The target was an acyl-CoA thioesterase from Campylobacter, an enzyme of the kind that hydrolyses thioesters of coenzyme A. Its binding site combined strands, loops and a short helical stretch, offering hydrophobic side chains, a few charges and exposed backbone.

Target sequence: MNEYDESLQDIGLIDSAEIFQGLLNIPATINSTLCGGIVDMKPNYAKTTLMTSNEMVFDDEKLVHGGFIFGAAEWAAHVAINTLHSVTIGAKVNLYAPAKVGDMVEFEAHAYYEESKKREVKVIGTIKEIKIFEGTYQIVVLEEHIFRLQQRKMTSDESQQ

Starting minibinder, 88 residues: DDDDDEEELIELLRRAKRIARRIARNPGGNDDEDLIKELQQILFRLKNRIKNVKNPEKRPPFEFYLLPLFAFLRIVRRRLDDDDDDDG

The two are predicted to dock like this:
Amino acid sequence: MNEYDESLQDIGLIDSAEIFQGLLNIPATINSTLCGGIVDMKPNYAKTTLMTSNEMVFDDEKLVHGGFIFGAAEWAAHVAINTLHSVTIGAKVNLYAPAKVGDMVEFEAHAYYEESKKREVKVIGTIKEIKIFEGTYQIVVLEEHIFRLQQRKMTSDESQQ
Amino acid sequence: DDDDDEEELIELLRRAKRIARRIARNPGGNDDEDLIKELQQILFRLKNRIKNVKNPEKRPPFEFYLLPLFAFLRIVRRRLDDDDDDDG
């Protein structure tokens, strides 16, 4: 641990999701260290950054596990939607280039079909302006939390003889 | 000296973090414009002092801790400007 780490631990790391809680209509309980921090947000748009770390390594060469790239891009997609009870139901992704621990990945998300219950969000991930990730997320906006809907369905099924 | 400069930077960061948390916990409160102004002044002072840090090894970590604060400030200011434009 170097001198910077000791001094900055006294301050405490600022959690991006906590800072933005008043602006988010979605849960702010996500782990910003694993899913990235908000850089910009507008209706139907988000930009986030992920600083890749040793918790994300796949191997001894410090290759970042692609699941963390996918997860961070998904967070950017939800920020772009910014609507209560939104749930990812599908995605199509391409990983064009690897990330190494220490790389900063920037995600830019654009949300479409604002008038629809089923939304589509396109996310581009870059390292130093070079595209490494592309994803299209399908996100539905439900009238209540999905676990509430599942519980209703189970109760209905159980009441049958 | 250099140690005093570092302690002042840390104190300014603490103050900025505290103000951002107040804005975030009570968005749209009566004091938002005053709190946003204070945050802007602190972040401007931080940016200038980090530029003048004599030990360059200390600059990158301080700049990293400013990113969420500058992003937050930009977004909350834009939301205030958009609300004013919408109302007239």

At the start, binder helix 3 made most of the interface, lying against target residues that included L13, I14, F20, V39 and M51, while helix 1 reached the target's S7, I11 and E18. All structures and binding changes described here were computed, and none was measured.

## Round 1: A24->G, F72->S, I75->Q

The model suggested that A24->G, F72->S and I75->Q together lowered affinity. On helix 3, F72 had covered target I19 and F20, and I75 had rested against target F20, D40 and M41; A24, on helix 1, only grazed the target. The variant could not be placed reliably. Lost hydrophobic cover was a likely cause, though no mutation was isolated.

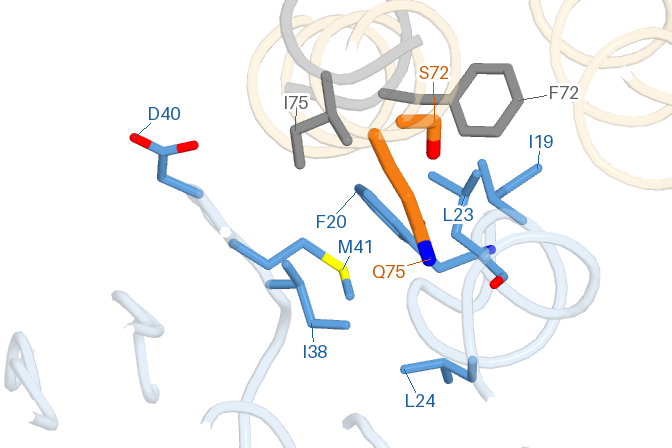
I75->Q and F72->S overlaid on the parent's pose near target I19, F20 and M41, with old side chains gray, new ones orange and target residues blue. Only one of the repeated predictions is pictured each time, with dashes for its possible hydrogen bonds; some don't hold up in repeat predictions, and the text doesn't count them.

## Round 2: E57->D

With E57->D, predicted binding stayed about where it was. This binder loop residue kept its charge and had no lasting target contact at either length. The parent sequence was retained.

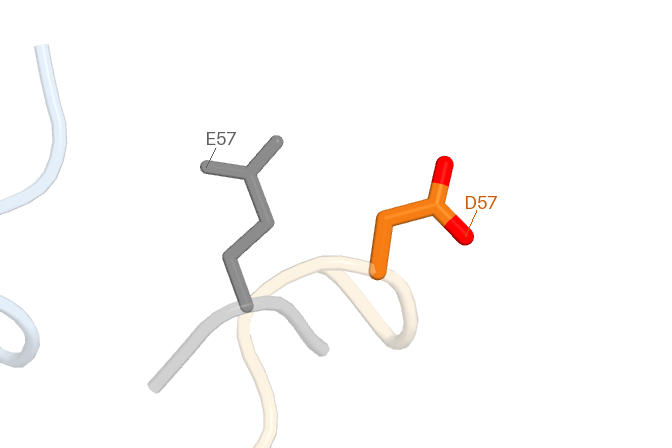
E57->D, with the old binder overlaid on the new pose and no target residue nearby.

## Round 3: R21->K

Once R21->K was introduced, the binder was predicted to be neither tighter nor weaker. Lysine preserved the salt bridge from helix 1 to target E18, suggesting that either positive side chain could serve. The parent sequence kept arginine.

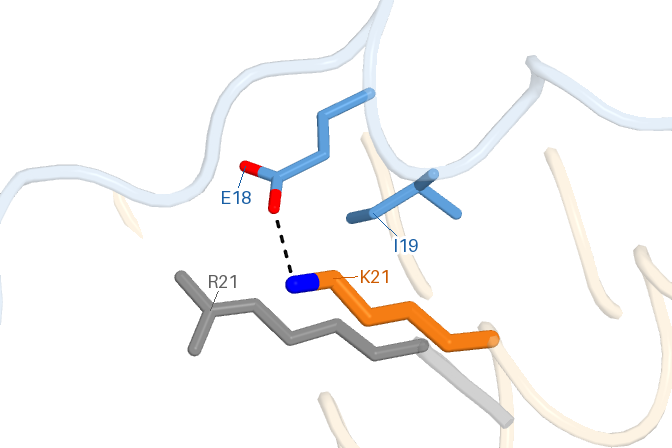
R21->K beside target E18 and I19.

## Round 4: I10->W

According to the model, I10->W left affinity lower than before. The helix 1 isoleucine had nestled against target S7 and I11, whereas the variant had no dependable pose. The indole ring may have been too bulky for that space.

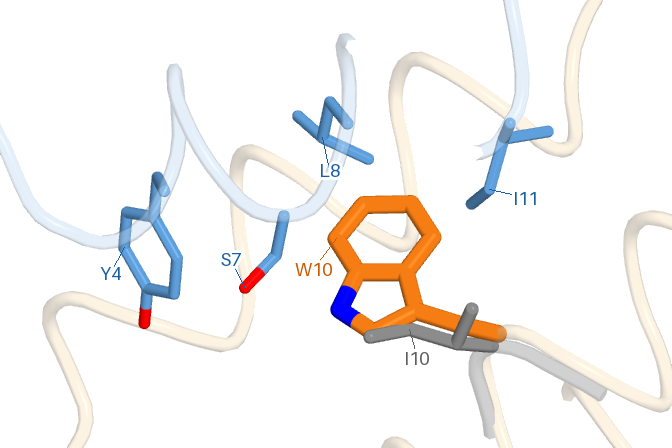
I10->W overlaid on the parent's pose near target Y4, S7, L8 and I11.

## Round 5: R59->L

For R59->L, computed binding got worse. R59, on helix 3, had only brushed target Y4, and the variant's placement was uncertain. So slight a contact did not explain the loss.

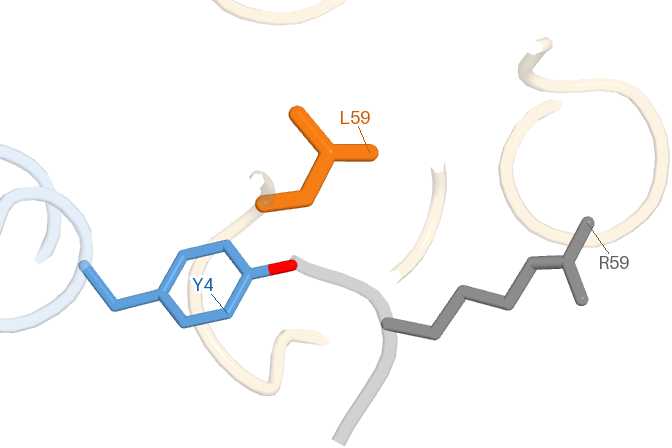
R59->L overlaid on the parent's pose near target Y4.

## Round 6: Y65->N

Y65->N made a tighter predicted binder, which became the parent sequence. The helix 3 tyrosine had leaned on target L8 and L13, while asparagine just skimmed target G12 and I14. Binder E6 also lost its hydrogen bond to target S7, and binder K58 its packing against target Y4. These contacts did not explain the gain, though a small polar residue may have fitted better beside the target loop.

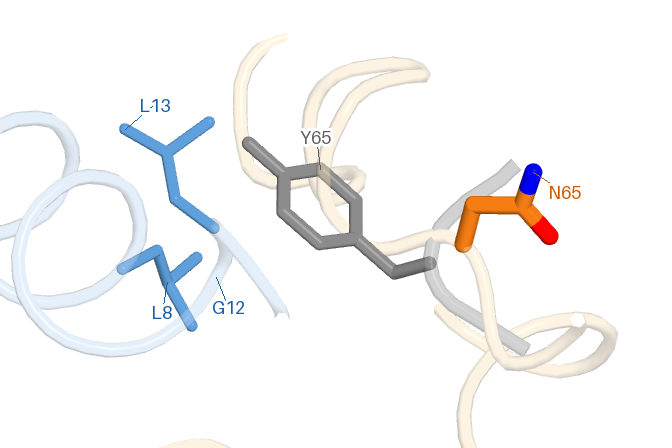
Y65->N beside target L8, G12 and L13.

## Round 7: R25->E

The model indicated that R25->E left affinity essentially unchanged. Neither residue at this helix 1 position consistently reached the target, probably why reversing the charge mattered little. The mutation was dropped.

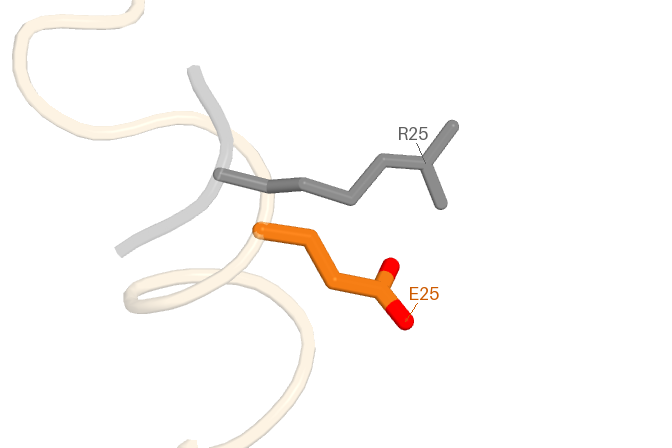
R25->E, with no target residue close enough to draw.

## Round 8: P68->L

With P68->L, predicted binding improved, and the mutation was carried forward. Proline had sat against target I14 and S16; leucine settled onto target G37, and the pose shifted. Binder F64 gained packing against target T49 and L50, and binder N65 gained a hydrogen bond to the target I14 backbone. Binder L13, A24 and L69 lost packing against target I11, G22 and I19, respectively.

Glycine leaves room for a larger partner, and leucine suits a helix better than proline, so both fit and a more regular helix 3 may have helped.

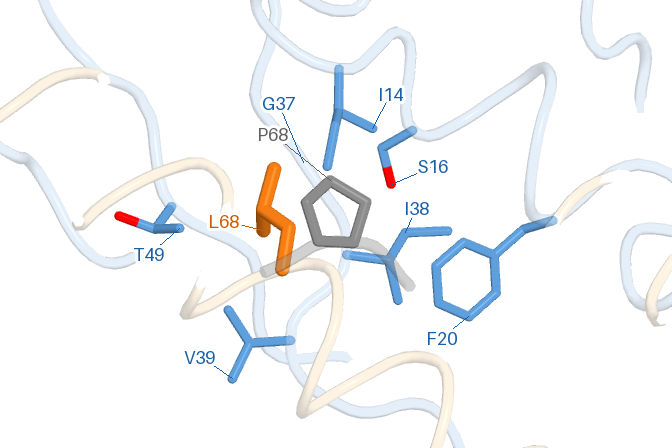
P68->L among target I14, S16, G37 and T49.

## Round 9: D3->K

After D3->K, the modelled binder was no tighter and no weaker. This position near the start of helix 1 now had no persistent target contact with either charge. The parent sequence stood.

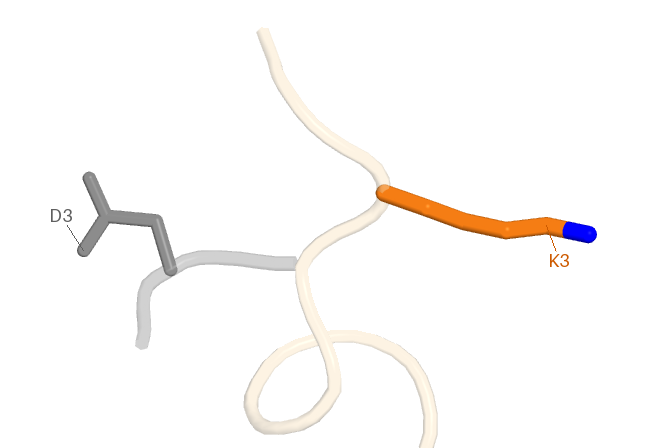
D3->K, with the old binder overlaid on the new pose and no target residue nearby.

## Round 10: P61->K

The model suggested that P61->K raised affinity, and it joined the parent sequence. Proline had scarcely reached target I11 and L13, whereas lysine lay against L13; binder R21 also gained contact with target I19. Lysine's long hydrocarbon stem plausibly supplied useful packing, and removing another proline may have helped helix 3.

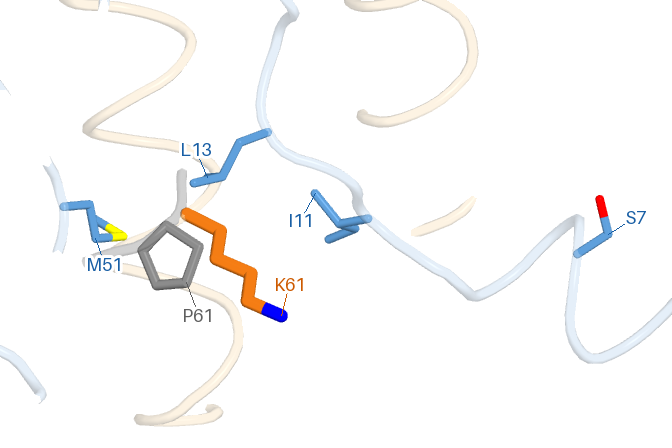
P61->K near target I11, L13 and M51.

## Round 11: K61->E, F62->M, N65->Q

When K61->E, F62->M and N65->Q were combined, predicted binding got far worse. All lay on helix 3. Position 61 went from packing against target L13 to grazing L13 and M51, and M62 lost the phenylalanine's contact with target I11. N65 had been hydrogen-bonded to the backbone of target G12 and I14, but the longer glutamine merely rested on I14. The grip on this loop apparently loosened, though the blame could not be divided.

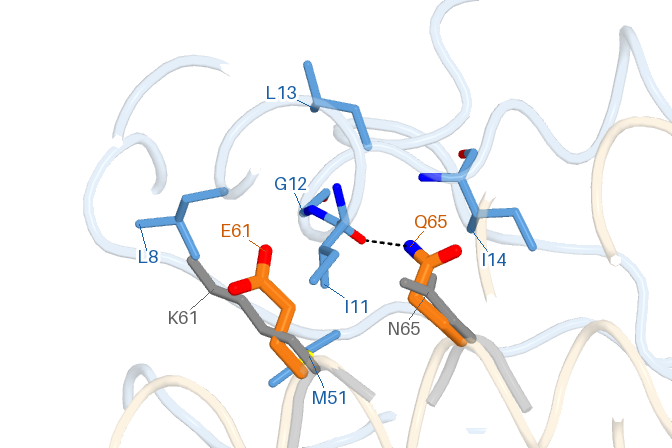
N65->Q and K61->E near target G12, L13, I14 and M51.

## Round 12: F64->N

Introducing F64->N gave a weaker predicted binder. The helix 3 ring had spanned target L13, T49, M51 and M104, of which asparagine reached only M51. Binder K61 also moved from target L13 to M51. A small amide seemed unable to fill this largely hydrophobic patch.

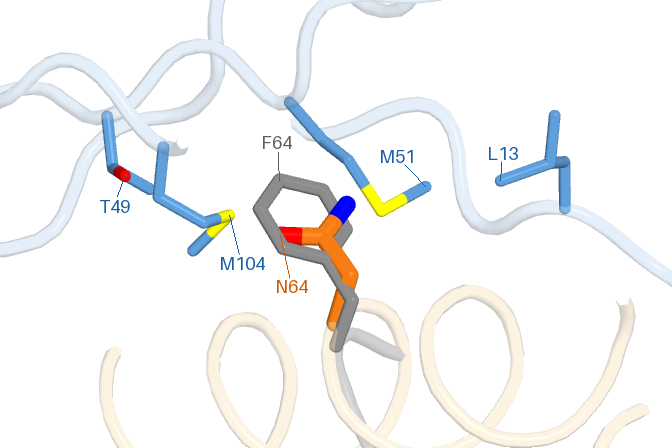
F64->N among target L13, T49, M51 and M104.

## Round 13: F44->E, F64->Y, I75->V

In the model, F44->E, F64->Y and I75->V together left affinity about where it was, and the parent sequence stayed. Y64 kept the ring's contacts and added hydrogen bonds to the backbone of target G37 and T49. The shorter V75 kept target F20 and M41 but lost D40, and binder R21 lost target I19. Position 44, on helix 2, remained outside the interface. Gains and losses may have cancelled.

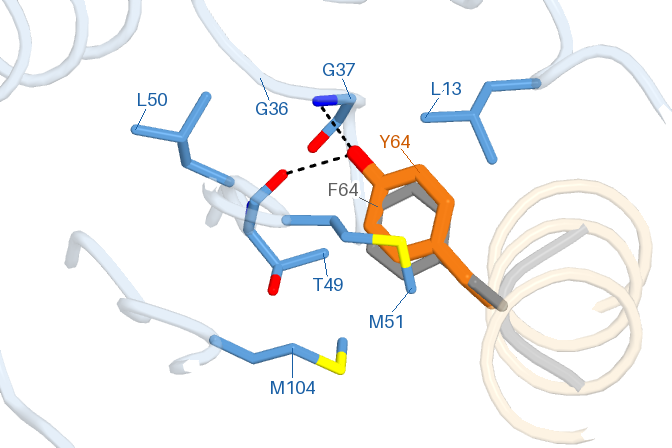
F64->Y among target L13, G37, T49, M51 and M104.

## Round 14: D3->K, I10->L, F64->Y

With D3->K, I10->L and F64->Y, computed binding got better, and all three entered the parent sequence. K3 stayed off the target, and L10 met target I11 as isoleucine had. Y64 again added hydrogen bonds to the target G37 and T49 backbone, while binder R78 no longer held its charge close to that of target K42. The tyrosine hydroxyl was a plausible contributor, but F64->Y was never tested alone and its previous combination had brought no gain.

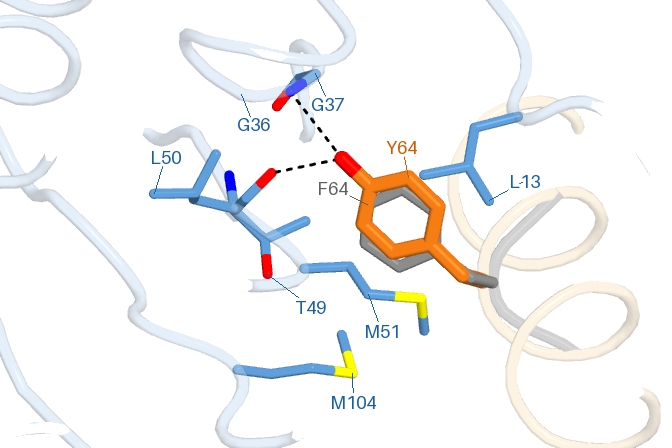
F64->Y beside target G37, T49, M51 and M104.

## Round 15: E7->R

E7->R produced neither a tighter nor a weaker predicted binder, and was not kept. Neither glutamate nor arginine engaged the target steadily from this part of helix 1.

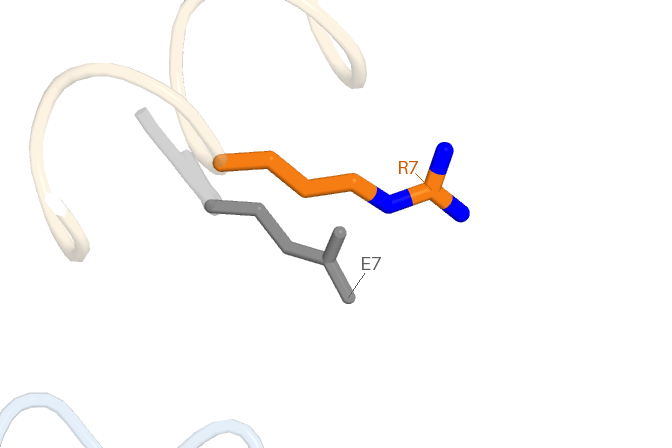
E7->R, with no target residue close enough to draw.

## Round 16: P60->V

The model suggested that P60->V left affinity much the same, so proline stayed. Both residues only brushed target M51. Removing a helix 3 proline without adding contact was apparently not enough.

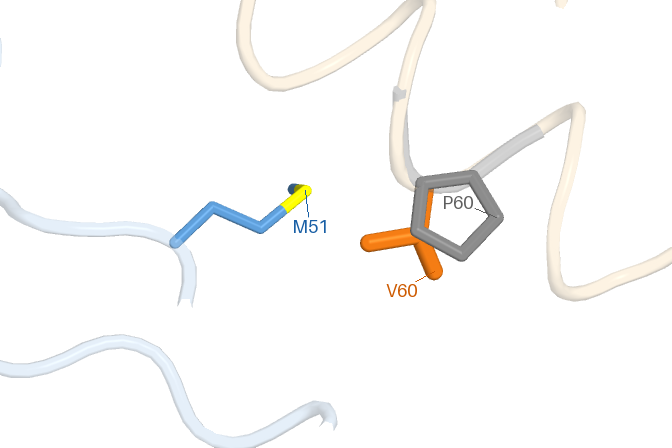
P60->V near target M51.

## Round 17: A24->I, A71->I, R74->A

For A24->I, A71->I and R74->A together, predicted binding got far worse. A24 on helix 1 had fitted against target L23. On helix 3, A71 had met target V39, whose backbone accepted a hydrogen bond from R74. No trustworthy pose emerged for the variant. Crowding by either isoleucine, or loss of that hydrogen bond, could have been responsible.

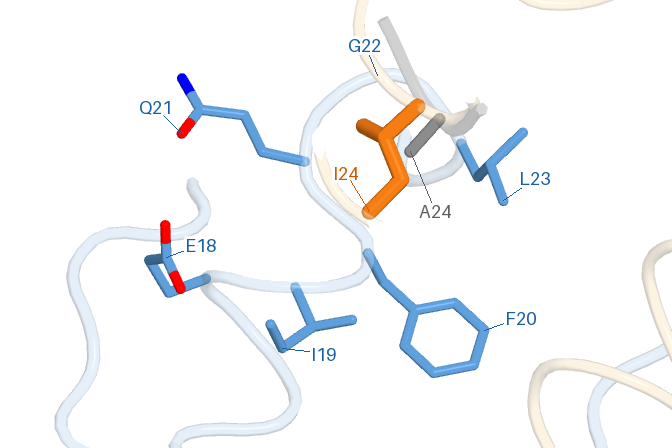
A24->I overlaid on the parent's pose near target I19, G22 and L23.

## The resulting design

The best design came from round 14: DDKDDEEELLELLRRAKRIARRIARNPGGNDDEDLIKELQQILFRLKNRIKNVKNPEKRPKFEYNLLLLFAFLRIVRRRLDDDDDDDG

It carried D3->K, I10->L, P61->K, F64->Y, Y65->N and P68->L. Its predicted binding was far better than the starting design's, with a confidently modelled interface.

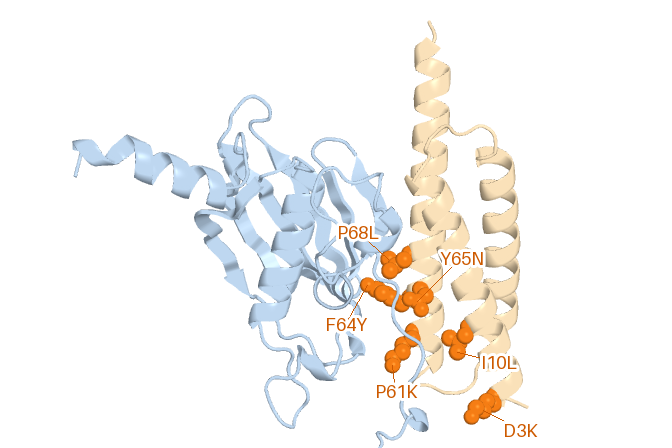
The final complex, with the target pale blue, the binder pale orange and side chains changed from the start as orange spheres.

The predictions favored an interface carried by binder helix 3. The best-supported choices were lysine at 61 against target L13, an aromatic ring at 64 over target T49, M51 and M104, asparagine at 65 bonding to the target G12 and I14 backbone, and leucine at 68 over target G37.

Contacts and combined mutations gave less direct support for small binder residues at 24 and 71, hydrophobic ones at 62, 72 and 75, and arginine at 74. On helix 1, an aliphatic residue at 10 suited target I11, and either arginine or lysine at 21 paired with target E18.

The predictions argued against tryptophan at binder position 10, leucine at 59 and asparagine at 64. They also disfavored combinations that made the face over target F20 polar, loosened the hold on the target loop from I11 to I14, or enlarged the interface alanines while removing R74.